Editing a minibinder against a Streptomycetaceae phosphatase domain protein

The starting design is a helical minibinder of 81 residues, set against a tyrosine specific protein phosphatases domain-containing protein from Streptomycetaceae. All structures here are computed, and each change in binding is a prediction model's judgment of the interface, not a measurement.

Target sequence: MGAELRLDAHPVTSWLLLGAAPDSTRAVDELLGLGVTHVLDCRTPRPMPPPAAICSGLVWCSAPTEDDGASRGTDWYSACLAFAERAAREENARLYVHCAAGVNRSPAAAYTILRSRGWTASAARSRILACRAQARPRYFEDAEQCLVELGLVEQERA

Starting binder sequence: DFLLKRLAKILGFKDPEKDKKKPVEIYKKLEKAAEKGDLEGEEKALKELLKFAEKSKNPKAKQVRKGIKIRLKEVKKQMKQ

Predicted complex (target, then binder):
């Protein structure tokens, strides 16, 4: 009977989902029903995954970052990309990227991942903002600048 | 629904009628303990589940063992506070 928070998540592509923290057994069960295999958790300090996530065998990676308006730094975006690359090596992998509310930090990670897969800046931005109304582009310019610094996008090489 | 079936698949072994049910029963105790903030109950259930995860041949059990160990460390830390 008790009310459980439902999963607050939206698909961005067939293999990438974006949303808020899956802090209930119901939310984790919904992730499993959606075929999620890998979770990228952007919260800080690193929270413990719930027992449901632990016991279900979800592959969980913590890439903690602050929601303080400052640059995330190239190291943070690299960590997000490294985990997304590890997930991509698994057949049928579906990646869930989240922070606490799914508003600022995890949309930046999702933007970065799409850009690394060849999406244009405008397409990645448009897809994320259309798929999840709560998402904001607070760190998208930061992500883009960091991707240029990493040598992964070409628009500033000229 | 997906959770309990997956847990039984990952942690059940050897005696399907008994072993499948035991990890699910222990998990339900873990869930109740966590909801109540019952740290001793959490520790007990996690240690029991870890034994099943250590014996399991399912490839996903490695990730489950890792997660249980991490949560056990945190539970023990909180018990000292």
């Amino acid at each position: 009977m008790g009310a459980e928070l439902r999963l607050d998540a939206h698909p961005v592509t067939s293999w990438l989902l974006l949303g808020a923290a899956p802090d209930s057994t119901r939310a984790v069960d919904e992730l499993l029903g959606l075929g999620v295999t890998h979770v990228l958790d952007c919260r800080t300090p690193r929270p413990m995954p719930p027992p449901a996530a632990i016991c279900s065998g979800l592959v969980w990676c913590s890439a903690p970052t602050e929601d303080d308006g400052a640059s995330r730094g190239t190291d943070w975006y690299s960590a997000c990309l490294a985990f997304a690359e590890r997930a991509a090596r698994e057949e049928n992998a579906r990646l869930y990227v989240h922070c606490a509310a799914g508003v600022n930090r995890s949309p930046a990670a999702a933007y970065t991942i799409l850009r690394s897969r060849g999406w244009t800046a405008s397409a990645a931005r448009s897809r994320i903002l259309a798929c999840r109304a709560q998402a904001r582009p607070r760190y998208f310019e930061d992500a883009e600048q960091c991707l240029v610094e990493l040598g992964l996008v070409e628009q500033e090489r000229a | 629904d997906f959770l309990l079936k997956r847990l039984a698949k990952i942690l059940g072994f050897k005696d399907p009628e008994k072993d499948k049910k035991k990890p699910v029963e222990i998990y339900k105790k873990l869930e109740k303990a966590a909801e109540k903030g019952d740290l001793e109950g959490e520790e007990k259930a996690l240690k029991e589940l870890l034994k099943f995860a250590e014996k399991s041949k399912n490839p996903k059990a490695k990730q489950v063992r890792k997660g249980i160990k991490i949560r056990l460390k945190e539970v023990k830390k909180q018990m000292k506070q």

The binder's N-terminus and helix 1 lie against target D29, L32 and G33, with binder L3 also reaching target A52 and binder R6 reaching target S56. From helix 2, Y27 and L30 cover parts of the short target helix spanning P51 to S56, while E31 hydrogen bonds to target T25. Helix 4 runs past target V59, C55, I54 and M48. Each variant is built on the current lead, initially this design.

The first variant combines D1N and G67F, and computed binding goes down. Binder D1 had a backbone hydrogen bond to target D29, and G67, in helix 4, only grazed target I54. The variant cannot be placed reliably, so crowding by the new ring is only a possibility.

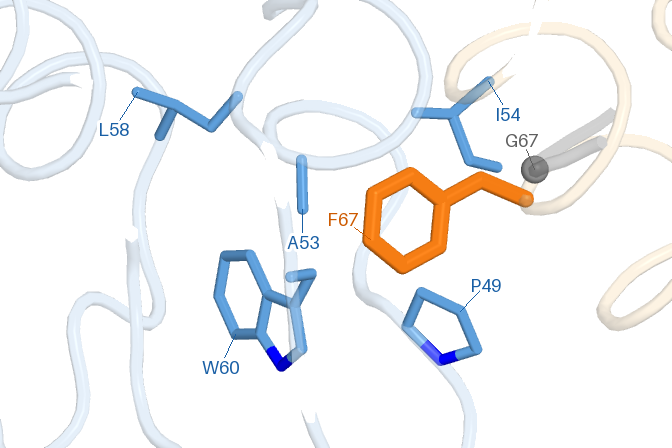
G67F near target I54 and L58, with the old side chain in gray, the new one in orange and target residues in blue. Here and below, any dashes link polar atoms that lie close in one sampled model; the discussion ignores those that don't recur across predictions.

L3A with R6Y is strongly disfavored by the calculation. In helix 1, L3 lay against target L32 and A52, while R6 met L32 and hydrogen bonded to the S56 backbone. No dependable pose emerges, but alanine offers less nonpolar surface, and tyrosine lacks arginine's charge and flexibility.

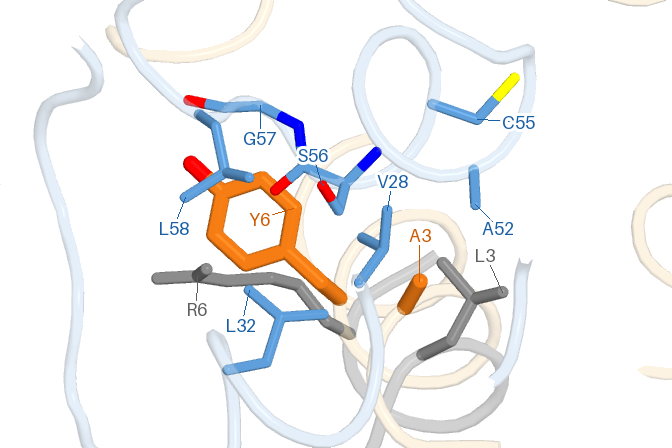
L3A and R6Y laid onto the earlier pose, near target L32, A52 and S56.

R6K and G67R together are expected to reduce affinity sharply, and the placement is uncertain. Lysine keeps the charge at binder position 6 but may not reproduce the hydrogen bond to target S56. Arginine at 67 may also be too long for the space beside target I54.

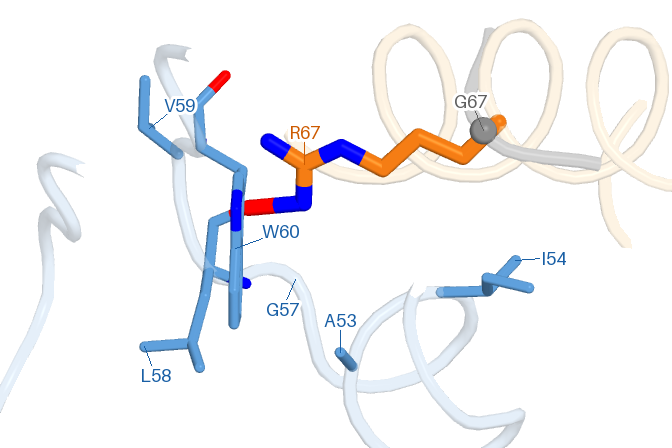
G67R near target I54, L58 and V59.

Pairing F2L with L30I is expected to hurt. Binder F2 rested on target D29 and G33, and binder L30 on target P51. Both edits stay hydrophobic, so shape may matter, but without a trustworthy pose the cause remains open.

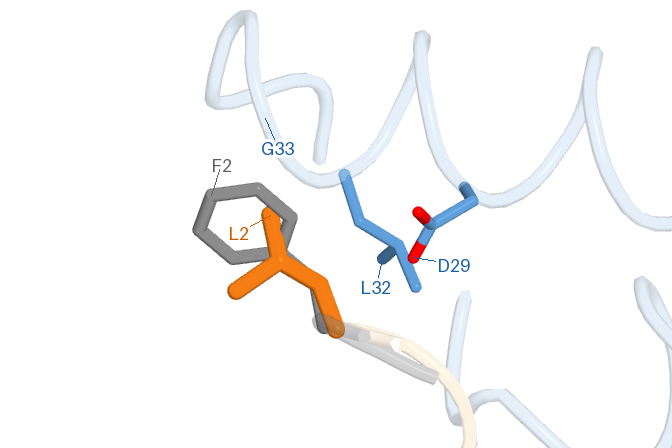
F2L beside target D29, L32 and G33.

With E40K and G67N, computed binding goes up substantially. Position 40, in binder helix 3, has no stable target contact before or after. N67 settles against target I54 and hydrogen bonds to the backbone of I54 and L58, which glycine, lacking a side chain, did not do. Binder Y27 gains a hydrogen bond to the target A52 backbone, while F2 loosens from target D29 and R71 from target P49 and P51. The asparagine is the likelier cause, though the charge reversal at 40 is not tested separately. Both edits enter the current lead.

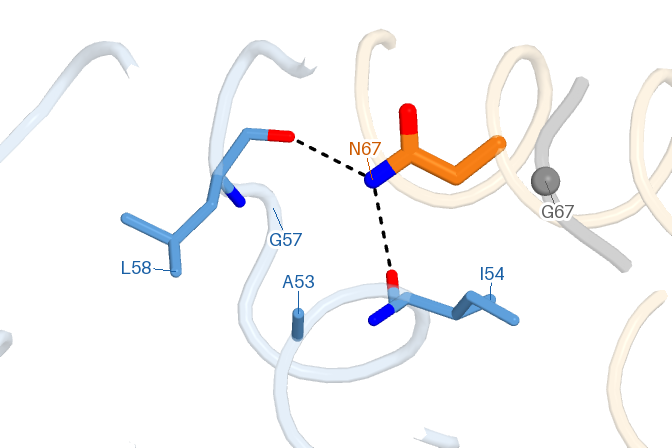
G67N beside target A53, I54, G57 and L58.

F2K plus N67Q is predicted to destabilize the complex severely. Binder K2 makes a backbone hydrogen bond to target D29, which F2 only brushed. Q67 still touches target I54 but loses the hydrogen bonds to I54 and L58. Glutamine carries the same amide one carbon farther out, which suggests that reach matters here.

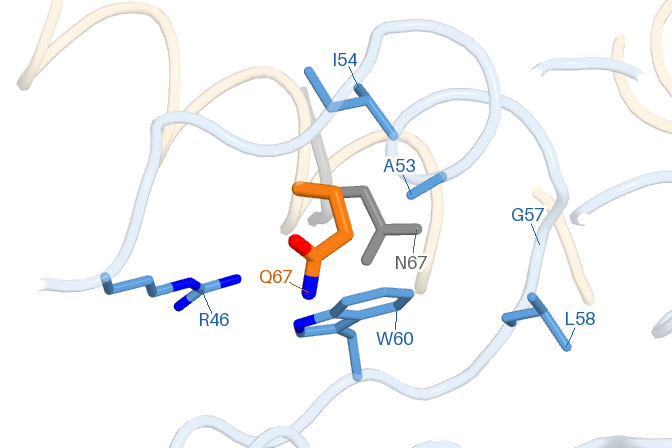
N67Q near target I54, G57 and L58.

The calculation weighs heavily against E31Q with L49K. Binder E31 was hydrogen bonded to target T25, and binder L49, in helix 3, lightly touched target C55. The pose becomes unreliable. Neutral glutamine may be a weaker acceptor for threonine, or lysine may disturb the binder's own packing.

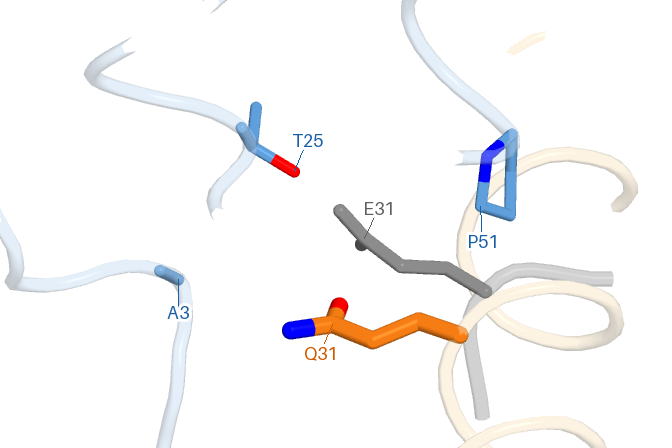
E31Q laid onto the earlier pose, near target T25 and P51.

F2V and L30F together are expected to enhance affinity. Binder V2 skims target D29 much as F2 did. L30 reached only target P51, whereas F30 spreads across P51, I54 and C55, although binder L3 loses its backbone hydrogen bond to target D29. Fuller coverage of this nonpolar patch plausibly explains the gain. Both edits join the current lead.

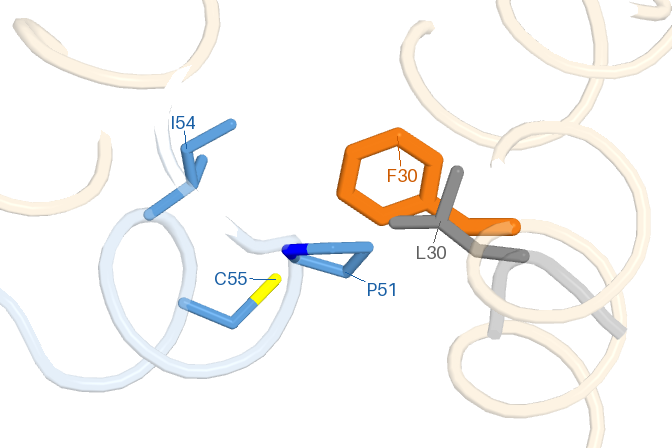
L30F against target P51, I54 and C55.

Computed binding falls when F30L is combined with R71Y. Binder position 30 again touches only target P51. In helix 4, Y71 keeps arginine's contacts with target M48 and I54 and lies against P49, but lacks the hydrogen bond that R71 makes to the P49 backbone in the current lead. Either loss could contribute.

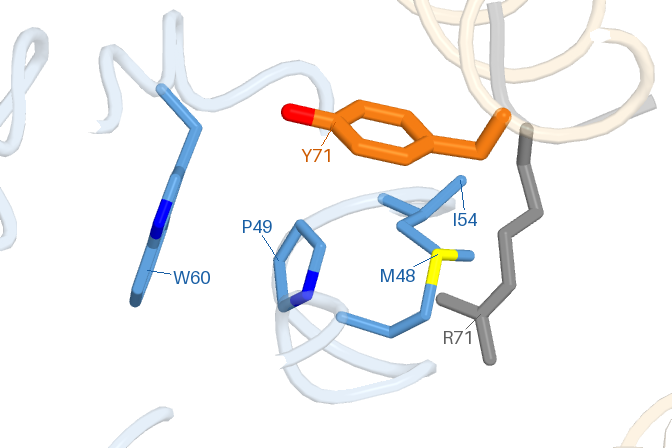
R71Y beside target M48, P49 and I54.

D1S with N58H is disfavored. Neither binder loop position held the target steadily, and afterward S1 merely grazes target D29. Helix 1 trades contacts: V2 and L3 gain backbone hydrogen bonds to D29, but R6 loses the salt bridge it makes to D29 in the current lead, and L7 and I10 leave target S56. The lost contacts may be the more valuable ones.

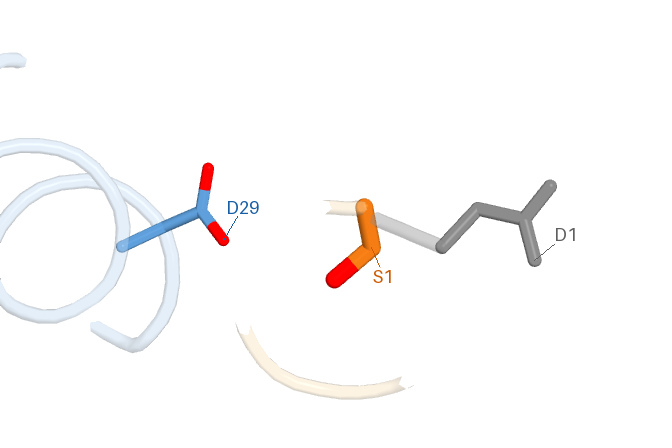
D1S near target D29.

E42W with V64L is expected to hurt a great deal. Binder E42 hardly reached target M48, while W42 lies against M48 and I54. L64, in helix 4, meets target C55 as valine did. Despite some new contacts elsewhere, helix 1 again loses the salt bridge to D29 and the contacts of L7 and I10 with S56. Added bulk may shift the binder enough to disturb them.

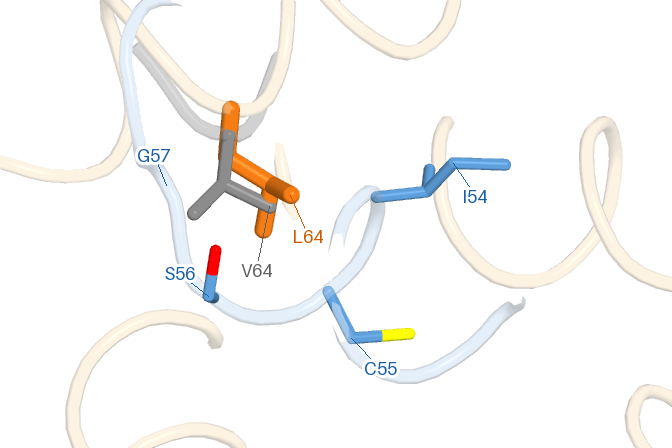
V64L beside target I54, C55 and S56.

L7I and Y27Q are predicted to destabilize the complex. Binder I7 keeps target C55 but loses S56. Y27 covered target P51, A52 and C55 and hydrogen bonded to the A52 backbone, whereas Q27 offers only a hydrogen bond to the P51 backbone. Binder F30 also leaves C55, and binder E31 leaves T25. A slim amide seems a poor substitute for the ring.

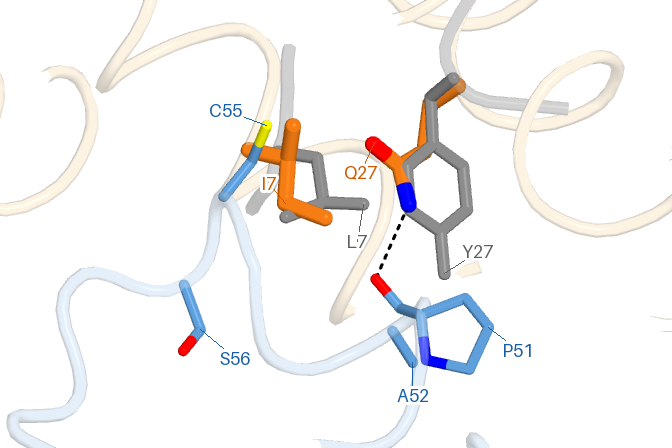
Y27Q and L7I near target P51, A52, C55 and S56.

Computed binding drops steeply with E31F and N67F, and no credible pose remains. Phenylalanine side chains cannot supply the hydrogen bonds that binder E31 made to target T25, or that binder N67 made to the target I54 and L58 backbone.

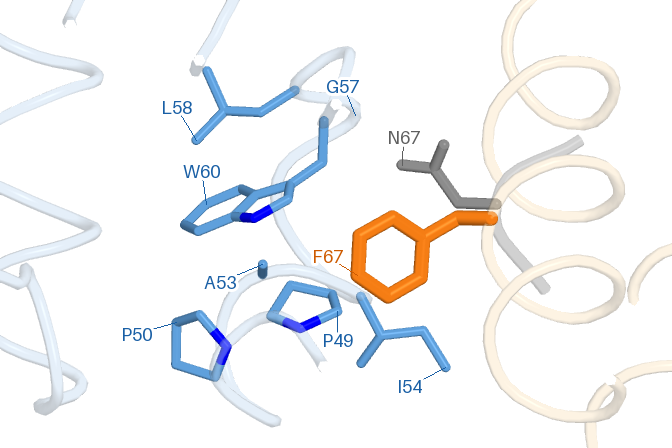
N67F near target A53, I54 and L58.

For L3V with Y27W, the expected loss of affinity is large. Binder L3 lay against target D29 and A52, and binder Y27 also met A52. Valine is shorter, while tryptophan is bulkier and lacks the hydroxyl. The placement is too uncertain to show which matters.

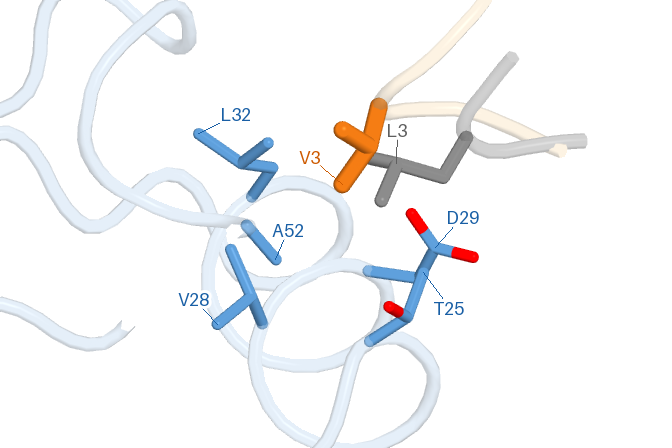
L3V near target D29, L32 and A52.

Y27E with E35K is heavily disfavored. Position 35, in binder helix 2, makes no lasting contact either way. E27 touches target I54 but gives up tyrosine's hold on P51, A52 and C55, and helix 1 loses contacts with target A52 and S56. A carboxylate probably suits this nonpolar surface poorly.

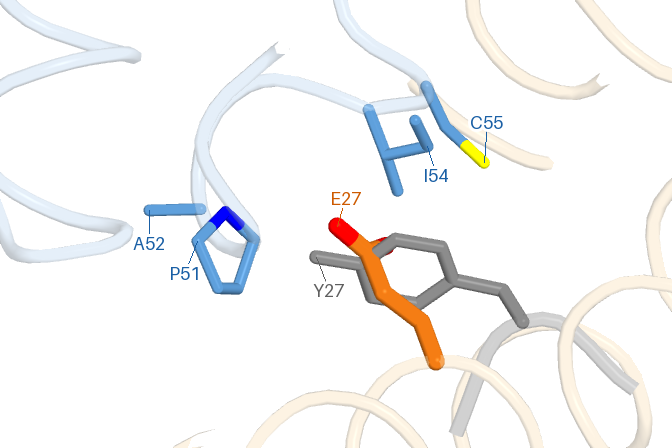
Y27E near target P51, A52, I54 and C55.

L3F and F30A send computed binding far down, and the binder adopts a different pose. F3 meets target T25, P51 and A52, where leucine met D29 and A52. A30 touches target M48 instead of P51, I54 and C55. Removing one ring and adding another may encourage the rearrangement.

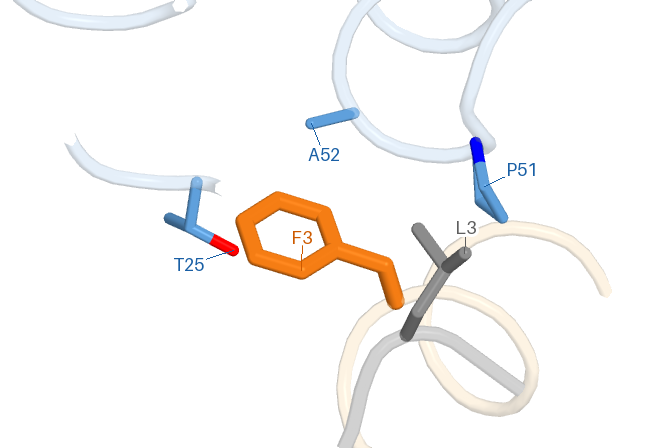
L3F near target T25, P51 and A52, with the old binder laid onto the new pose.

L3N with V64Q is predicted to destabilize the complex greatly. Binder N3 only brushes target T25 and D29, and Q64 only skims target I54, C55 and S56, where valine sat firmly against C55. Binder L7, Y27 and F30 also lose contacts, though others form elsewhere. Polar amides appear ill suited to replace these nonpolar side chains.

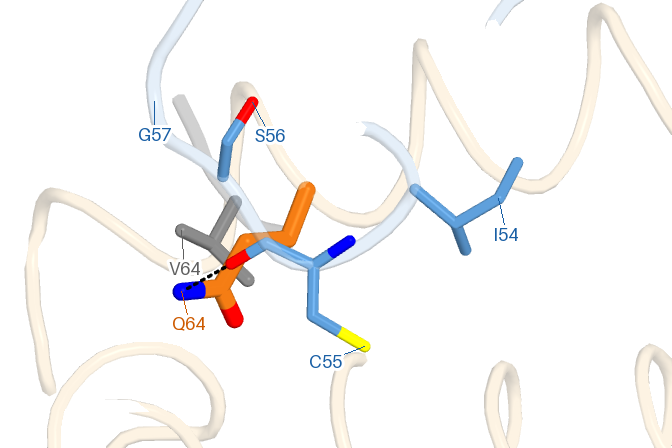
V64Q near target I54, C55 and S56.

The best design overall carries F2V, L30F, E40K and G67N. Its predicted binding is much stronger than that of the starting design, and its interface is modelled with confidence.

Final binder sequence: DVLLKRLAKILGFKDPEKDKKKPVEIYKKFEKAAEKGDLKGEEKALKELLKFAEKSKNPKAKQVRKNIKIRLKEVKKQMKQ

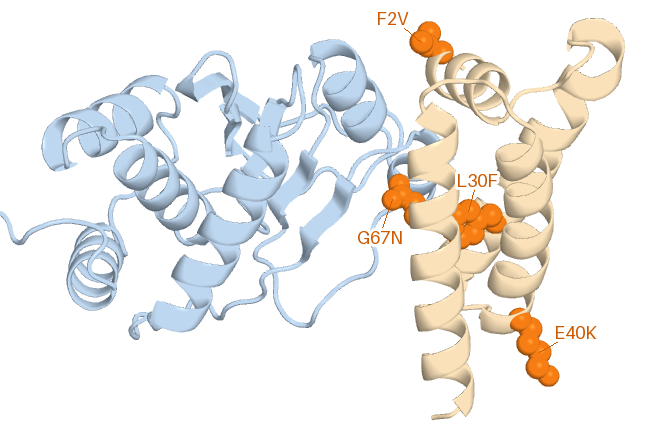
The final complex, with the target in pale blue, the binder in pale orange and side chains that differ from the start as orange spheres.

Because the edits come in pairs, preferences at single positions are inferences. The predictions favor aromatic cover over target P51, A52, I54 and C55, supplied by binder Y27 and F30. They also favor the short amide of binder N67, which reaches the backbone of target I54 and L58.

Around that center, the favored design keeps L3, L7, I10 and V64 as aliphatic contacts with target A52, C55 and S56. Binder R6 pairs with target D29, binder E31 hydrogen bonds to target T25, and binder R71 lies along target M48 and I54 while bonding to the P49 backbone. The calculations argue against longer or bulkier side chains at 67, smaller ones at 30, and replacing L3, Y27 or V64 even with similar residues. They also discourage extra bulk that gains local contact while helix 1 loses its hold on target D29 and S56.